Substitutions in a minibinder against Hypoxic response protein 1

The target was Hypoxic response protein 1 from Eubacteriales.

Target sequence: MKIKDIMTRQVASLNAEDNVERAAELMREYNVGSIPICDGEKVIGIITDRDIVLRSVVDGENCKLQKARDIMTSNPVCGTTDMDVDEVARLMSERQIRRLPIVENGKLVGIVSLGDIAVEPTIKDEAGEALSDISEPSIPSF

Starting binder sequence: MSKRERLRALIEAMKSLPDPDELSQIMARAAERLADTGDEEFFEVNFNAIFNMLHYLFPRELRRQR

Predicted starting complex, target first:
Amino acid sequence: MKIKDIMTRQVASLNAEDNVERAAELMREYNVGSIPICDGEKVIGIITDRDIVLRSVVDGENCKLQKARDIMTSNPVCGTTDMDVDEVARLMSERQIRRLPIVENGKLVGIVSLGDIAVEPTIKDEAGEALSDISEPSIPSF
Amino acid sequence: MSKRERLRALIEAMKSLPDPDELSQIMARAAERLADTGDEEFFEVNFNAIFNMLHYLFPRELRRQR
Repeated sequence: MKIKDIMTRQVASLNAEDNVERAAELMREYNVGSIPICDGEKVIGIITDRDIVLRSVVDGENCKLQKARDIMTSNPVCGTTDMDVDEVARLMSERQIRRLPIVENGKLVGIVSLGDIAVEPTIKDEAGEALSDISEPSIPSF
Repeated sequence: MSKRERLRALIEAMKSLPDPDELSQIMARAAERLADTGDEEFFEVNFNAIFNMLHYLFPRELRRQR
């Protein structure tokens, strides 16, 4: 199964000049923890929920003035449309990524979460292995 | 509800969650500082970003009640 078969194609993205406030709005609106930063169709960076909290909110920065380019990670880890779902699950586990942008020829075409992989019945055994690696240190006992 | 009242309500909902993760704890503290500030410029500048981040971090089931 290819990742393009299960990825979310309606991807919220921003430009480098967009502010941190806009990134927070998109995270809530689309229920996503990472926002790709694009120049045209090309992915040039990513902002995570962790980046906003730790690089803007904690320091008391002006979220309306702080730009995506100021806190983004340039050249982020992305998957490609021709990757198998198990390859993506391994990449996300090894790199501790919960949400992965999917590109085709450097152009943003989708995004995938570990939750998307875990709910697919035909890949549940492979996703179960990847989730075990990620959640091992913090499994709740409730 | 005012912006400040809405923010406090969401903070209280966050505090009712068992064992919140590190990022949620940091955001709850930042949201409390914002709710308690007398600096209206600081409040206006940061309200939307902090409210949306806190709301995003809140579990999906509870957000659907809004």

All structures and effects on binding described here were computed, not measured in an experiment.

The first mutant carried L23Y. Leu23, on the binder's second helix, lay against the target's Asp49, Arg50 and Val53. The variant was predicted to perform worse than the parent, which was the starting design. Tyrosine hydrogen-bonded to Arg50 and reached Leu54, but gave up Asp49 and Val53, while binder Ile50 left target Val57. The hydrogen bond apparently did not repay the lost packing.

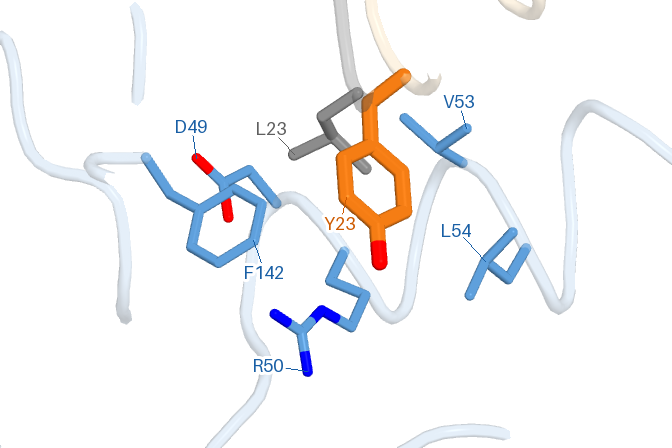
L23Y beside target Asp49, Arg50, Val53 and Leu54, with the old side chain gray, the new one orange and target residues blue. In every panel, a dashed line is a polar contact in that particular model; the text follows the consensus of the predictions, so the two can differ.

F51W enlarged Phe51, on the binder's third helix, which only grazed target Arg28. Predicted binding was greatly reduced. The mutant could not be placed on the target with confidence, so its contacts offered no explanation, though the larger ring may have been hard to accommodate.

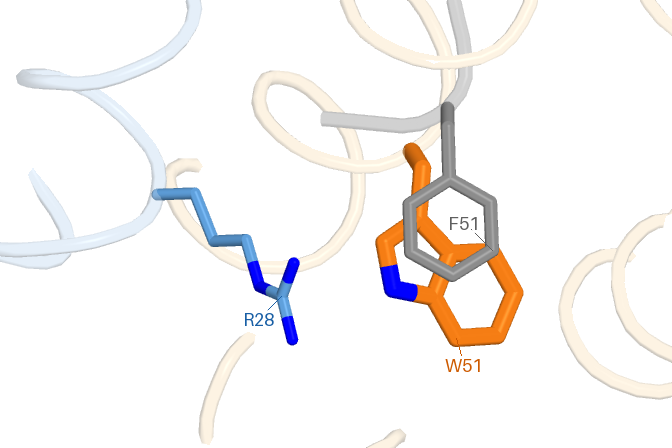
F51W near target Arg28, with the mutant laid onto the parent's pose.

L23K put a positive charge in place of the leucine that touched target Asp49, Arg50 and Val53. Judged against the parent, it conferred sharply diminished binding in the prediction. No reliable pose emerged. Lysine might have paired with Asp49, but it would also have brought its charge close to Arg50 and the nonpolar Val53.

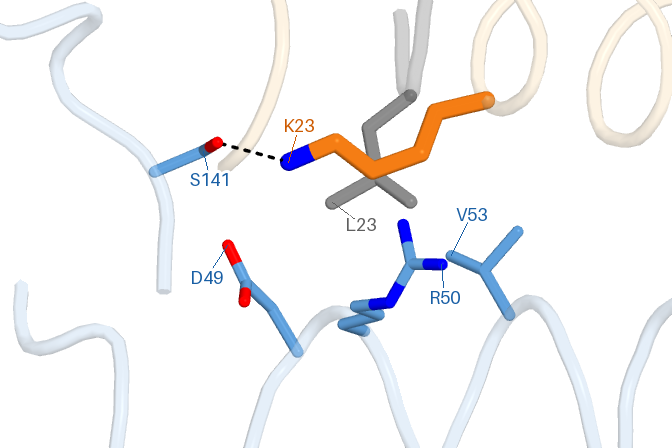
L23K with target Asp49, Arg50 and Val53.

R66Q changed the binder's last residue, a loop arginine with no stable contact to the target. Carrying it, the binder was improved in predicted binding, and this mutant became the parent. Glutamine made no lasting contact either, so the interface did not explain the gain.

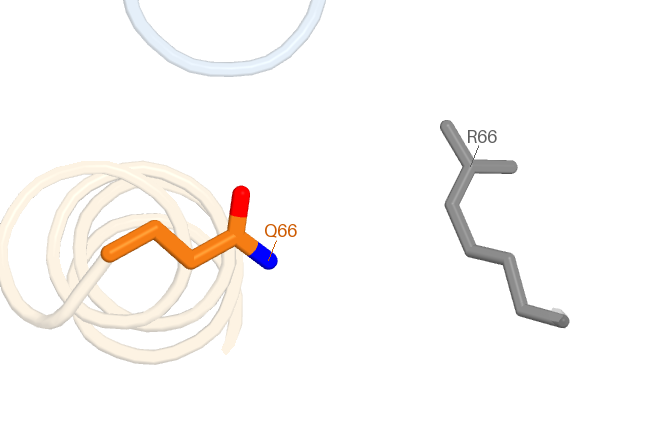
R66Q, with the old binder laid onto the new pose and no target residue near enough to draw.

L23E placed a negative charge where leucine met target Asp49, Arg50 and Val53. The binder bearing it was expected to engage the target less tightly than the parent. Glutamate kept Val53 and formed a salt bridge with Arg50, as did the neighboring binder Glu22, but contact with Asp49 disappeared and binder Ile50 left target Val57. Exposed salt bridges often yield little, because charged groups must shed water to pair.

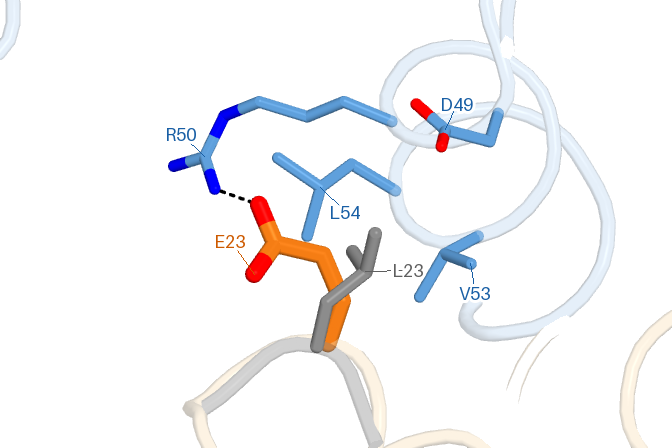
L23E with target Asp49, Arg50, Val53 and Leu54.

L23A cut the same leucine back to a methyl group, removing most of the side chain that covered target Asp49, Arg50 and Val53. Swapping it in left a much weaker predicted binder. Its placement was uncertain. Taken together, the substitutions here suggested a need for leucine's moderate, nonpolar bulk, which a ring, either charge and a stub all failed to supply.

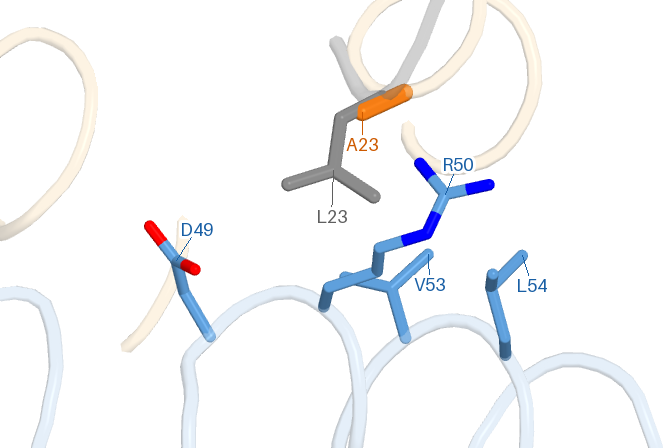
L23A laid onto the parent's pose beside target Asp49, Arg50, Val53 and Leu54.

F42Y added a hydroxyl to Phe42, a third-helix residue that brushed Gly60 in a target loop. The variant performed far worse than the parent in the model. Tyrosine hydrogen-bonded to the Gly60 backbone and binder Ile26 gained target Val58, but both Leu23 and Arg60 of the binder lost target Asp49. Satisfying the hydroxyl may have drawn the binder away from that aspartate.

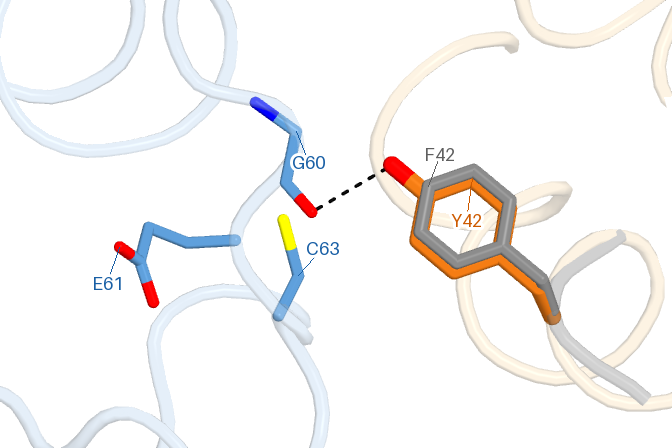
F42Y with target Gly60, Glu61 and Cys63.

R60K exchanged one positive side chain for another on the third helix. Binder Arg60 had formed a salt bridge with target Asp49, while lying near the like-charged target Arg98. Computed binding after the substitution was reduced. Lysine rested against target Asn31 and made no salt bridge, suggesting that arginine's reach and broad charged tip mattered beyond charge alone.

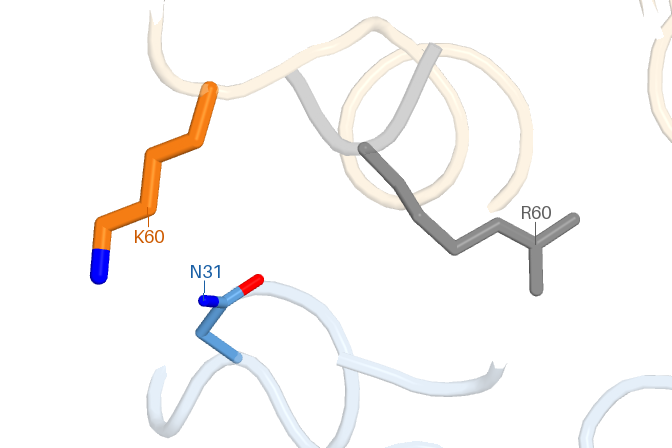
R60K near target Asn31, with the old binder laid onto the new pose.

N46L made a polar third-helix residue nonpolar. Asn46 touched target Cys63 only lightly in the parent, though it had hydrogen-bonded to that residue's backbone in the starting design. Relative to the parent, the substitution conferred greatly diminished predicted binding. No pose could be trusted. Leucine resembles asparagine in size but its side chain cannot hydrogen-bond, so it may have left the loop's backbone without a partner.

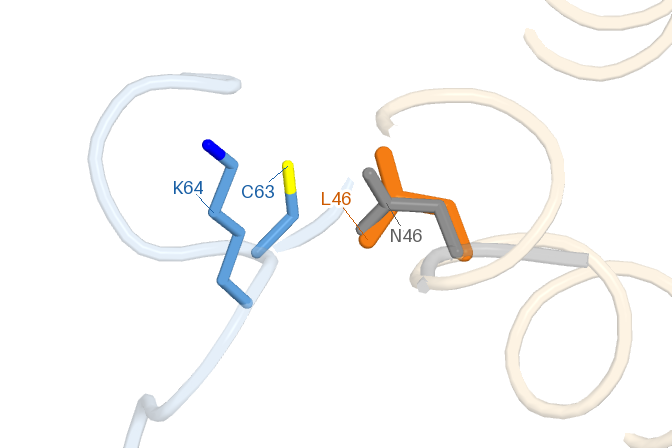
N46L laid onto the parent's pose beside target Cys63 and Lys64.

H55G removed a third-helix side chain that lay against target Arg28 and hydrogen-bonded to it. With glycine there, the binder was improved in modelled binding and became the new parent. Gly55 scarcely reached Arg28, and binder Asn52 also lost its hydrogen bond to that arginine, while binder Arg63 gained one to target Asn31. Glycine usually destabilizes a helix, and these contacts did not readily explain the gain. Possibly the extra room let the helix settle better.

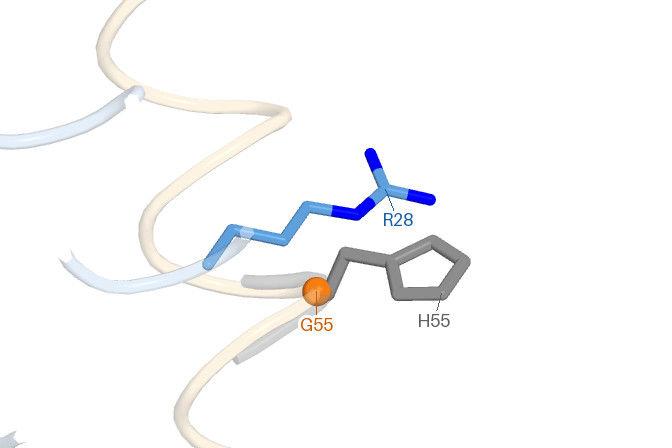
H55G beside target Arg28.

N52S shortened a third-helix residue that sat against the target's Ala24, Glu25 and Arg28. The mutant was predicted to engage the target about as tightly as the parent, and was not carried forward. Serine kept Ala24 and Arg28, while binder Asn48 picked up contact with Glu25, perhaps compensating for the shorter side chain.

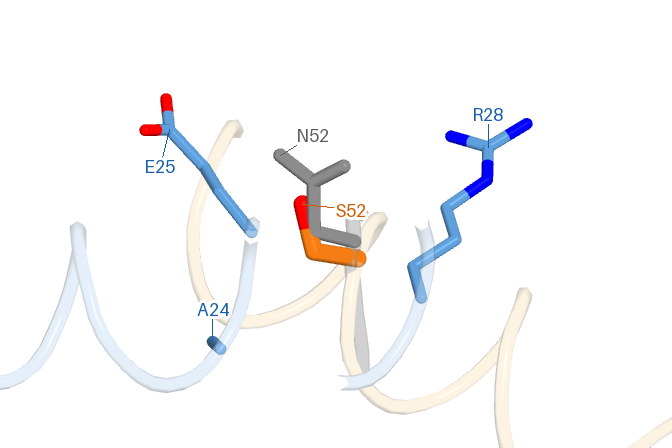
N52S with target Ala24, Glu25 and Arg28.

V45I lengthened Val45, on the third helix, which touched Asn62 and Lys64 in the target loop. The swap was expected to leave a weaker binder. Isoleucine retained Lys64 but lost Asn62, and the hydrogen bond from binder Arg63 to target Asn31 disappeared. Extra nonpolar bulk seemed a poor match for these polar loop residues.

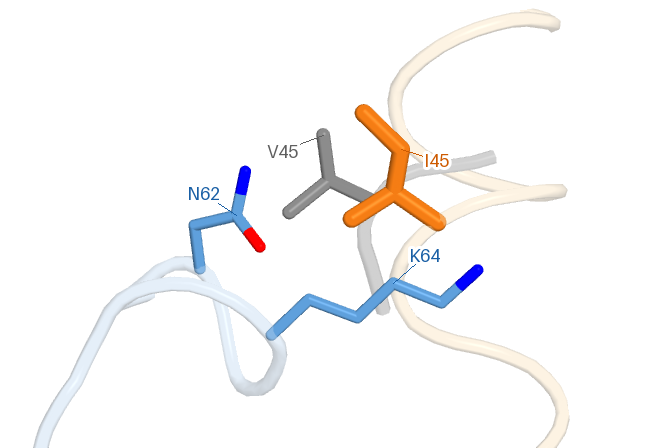
V45I with target Asn62 and Lys64.

Y56R replaced a third-helix tyrosine that nestled among the target's Met27, Arg28, Asn31, Val32, Gly33 and Asp49 and hydrogen-bonded to Asp49. Against the target, the variant was predicted to perform far worse than the parent. Arginine made a salt bridge with Asp49 and hydrogen bonds to Asn31 and the Val32 backbone, but lost Arg28 and Gly33. Binder Leu23 and Arg60 also lost Asp49, and binder Met53 left target Met27. The flexible arginine probably filled the site less well than the ring and competed with binder Arg60 for the aspartate.

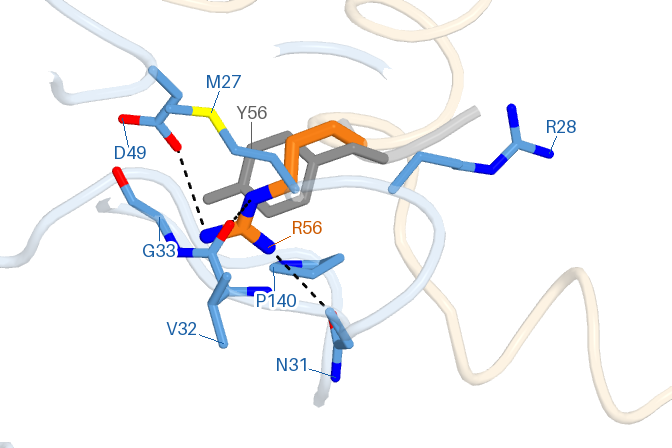
Y56R among target Met27, Arg28, Asn31, Val32, Gly33 and Asp49.

M27I altered the binder's own Met27, on the second helix, which covered target Val53 and Val57. Binding was reduced, according to the prediction. Isoleucine touched only Val57. Binder Ile26 gained target Val58 and binder Asn52 regained its hydrogen bond to Arg28, but binder Val45 and Ala49 lost target Lys64 and Glu21, respectively. The shorter, branched side chain likely followed this nonpolar surface less well than methionine.

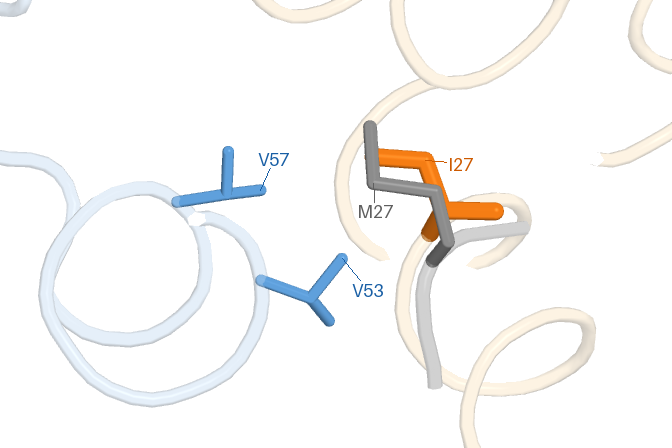
M27I with target Val53 and Val57.

E22V changed a second-helix glutamate that had no persistent target contact in the parent. Compared with the parent, it conferred much poorer computed binding. Valine made no persistent contact either, yet binder Val45, Tyr56 and Arg63 lost target Lys64, Met27 and Asn31, respectively. The cause was unclear, although valine's low preference for helices or the missing charge could have acted indirectly.

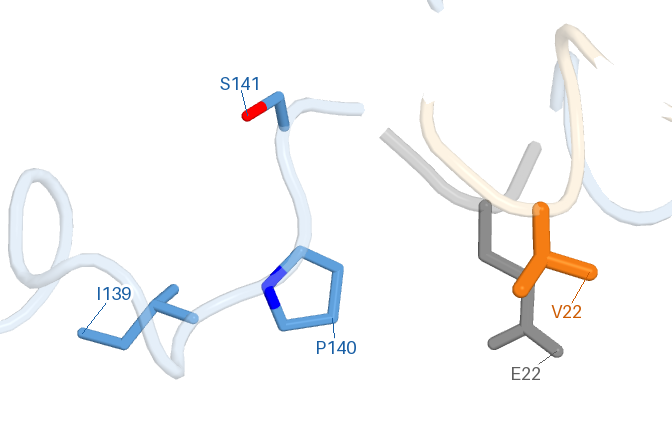
E22V near target Ile139, Pro140 and Ser141.

M27Y put an aromatic ring in place of the binder methionine that spanned target Val53 and Val57. Carrying it, the binder was severely impaired in predicted binding. The pose shifted, with tyrosine touching Arg50 and Val53 but not Val57. Binder Leu23 lost Val53, and binder Val45 and Ala49 again lost Lys64 and Glu21. Like isoleucine, the rigid ring seemed unable to reproduce methionine's flexible fit.

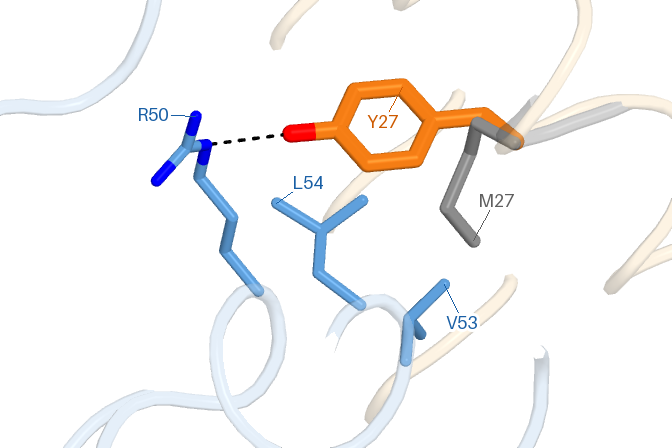
M27Y with target Arg50, Val53 and Leu54, the old binder laid onto the new pose.

V45D introduced a negative charge where valine touched target Asn62 and Lys64. The binder bearing it was predicted to engage the target more tightly than the parent, and the substitution was kept. Aspartate preserved both contacts and added a hydrogen bond to Asn62. Binder Phe42 gained target Glu61, binder Ile26 reached target Val58, and binder Arg33 hydrogen-bonded to the Val58 backbone, although binder Arg63 lost Asn31. A short polar side chain apparently suited this loop better than valine or isoleucine. The positive Lys64 may have helped, though no salt bridge was seen.

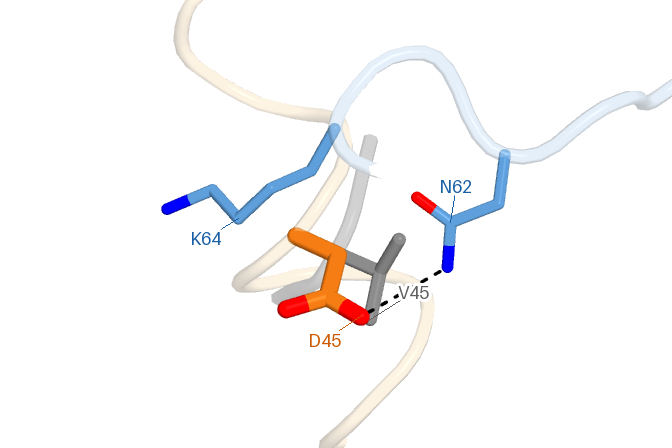
V45D with target Asn62 and Lys64.

The best design overall carried V45D/H55G/R66Q. It was predicted to bind far better than the starting design, with a confidently modelled interface.

Final binder sequence: MSKRERLRALIEAMKSLPDPDELSQIMARAAERLADTGDEEFFEDNFNAIFNMLGYLFPRELRRQQ

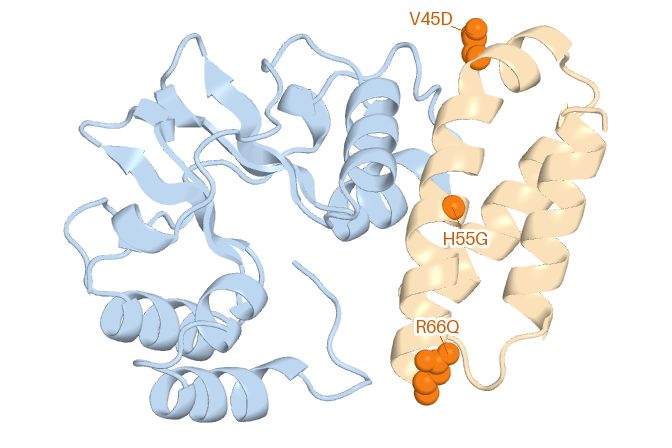
The final complex, with the target pale blue, the binder pale orange and the substituted positions as orange spheres.

The predictions favored flexible or moderately sized nonpolar side chains over the target helix running from Asp49 to Val58. Binder Leu23 and Met27 outdid every replacement tried, and were joined there by the untested Ile26, Ile50 and Met53. Around target Asp49, the preference was for the ring and hydroxyl of binder Tyr56 and the salt bridge of binder Arg60. Along the target loop from Gly60 to Lys64, it was for phenylalanine at binder position 42 and short hydrogen-bonding side chains, Asp45 and Asn46. Near target Arg28, less side chain was acceptable, with serine tolerated at binder position 52 and glycine preferred to histidine at 55.

The predictions argued against charge or a large size change at binder position 23, branching or a ring at 27, larger or newly nonpolar side chains at 45 and 46, and tryptophan at 51. They also disfavored trading existing packing for a new hydrogen bond or salt bridge. Residues without direct contacts still counted, since glutamate was favored over valine at position 22 and glutamine over arginine at 66.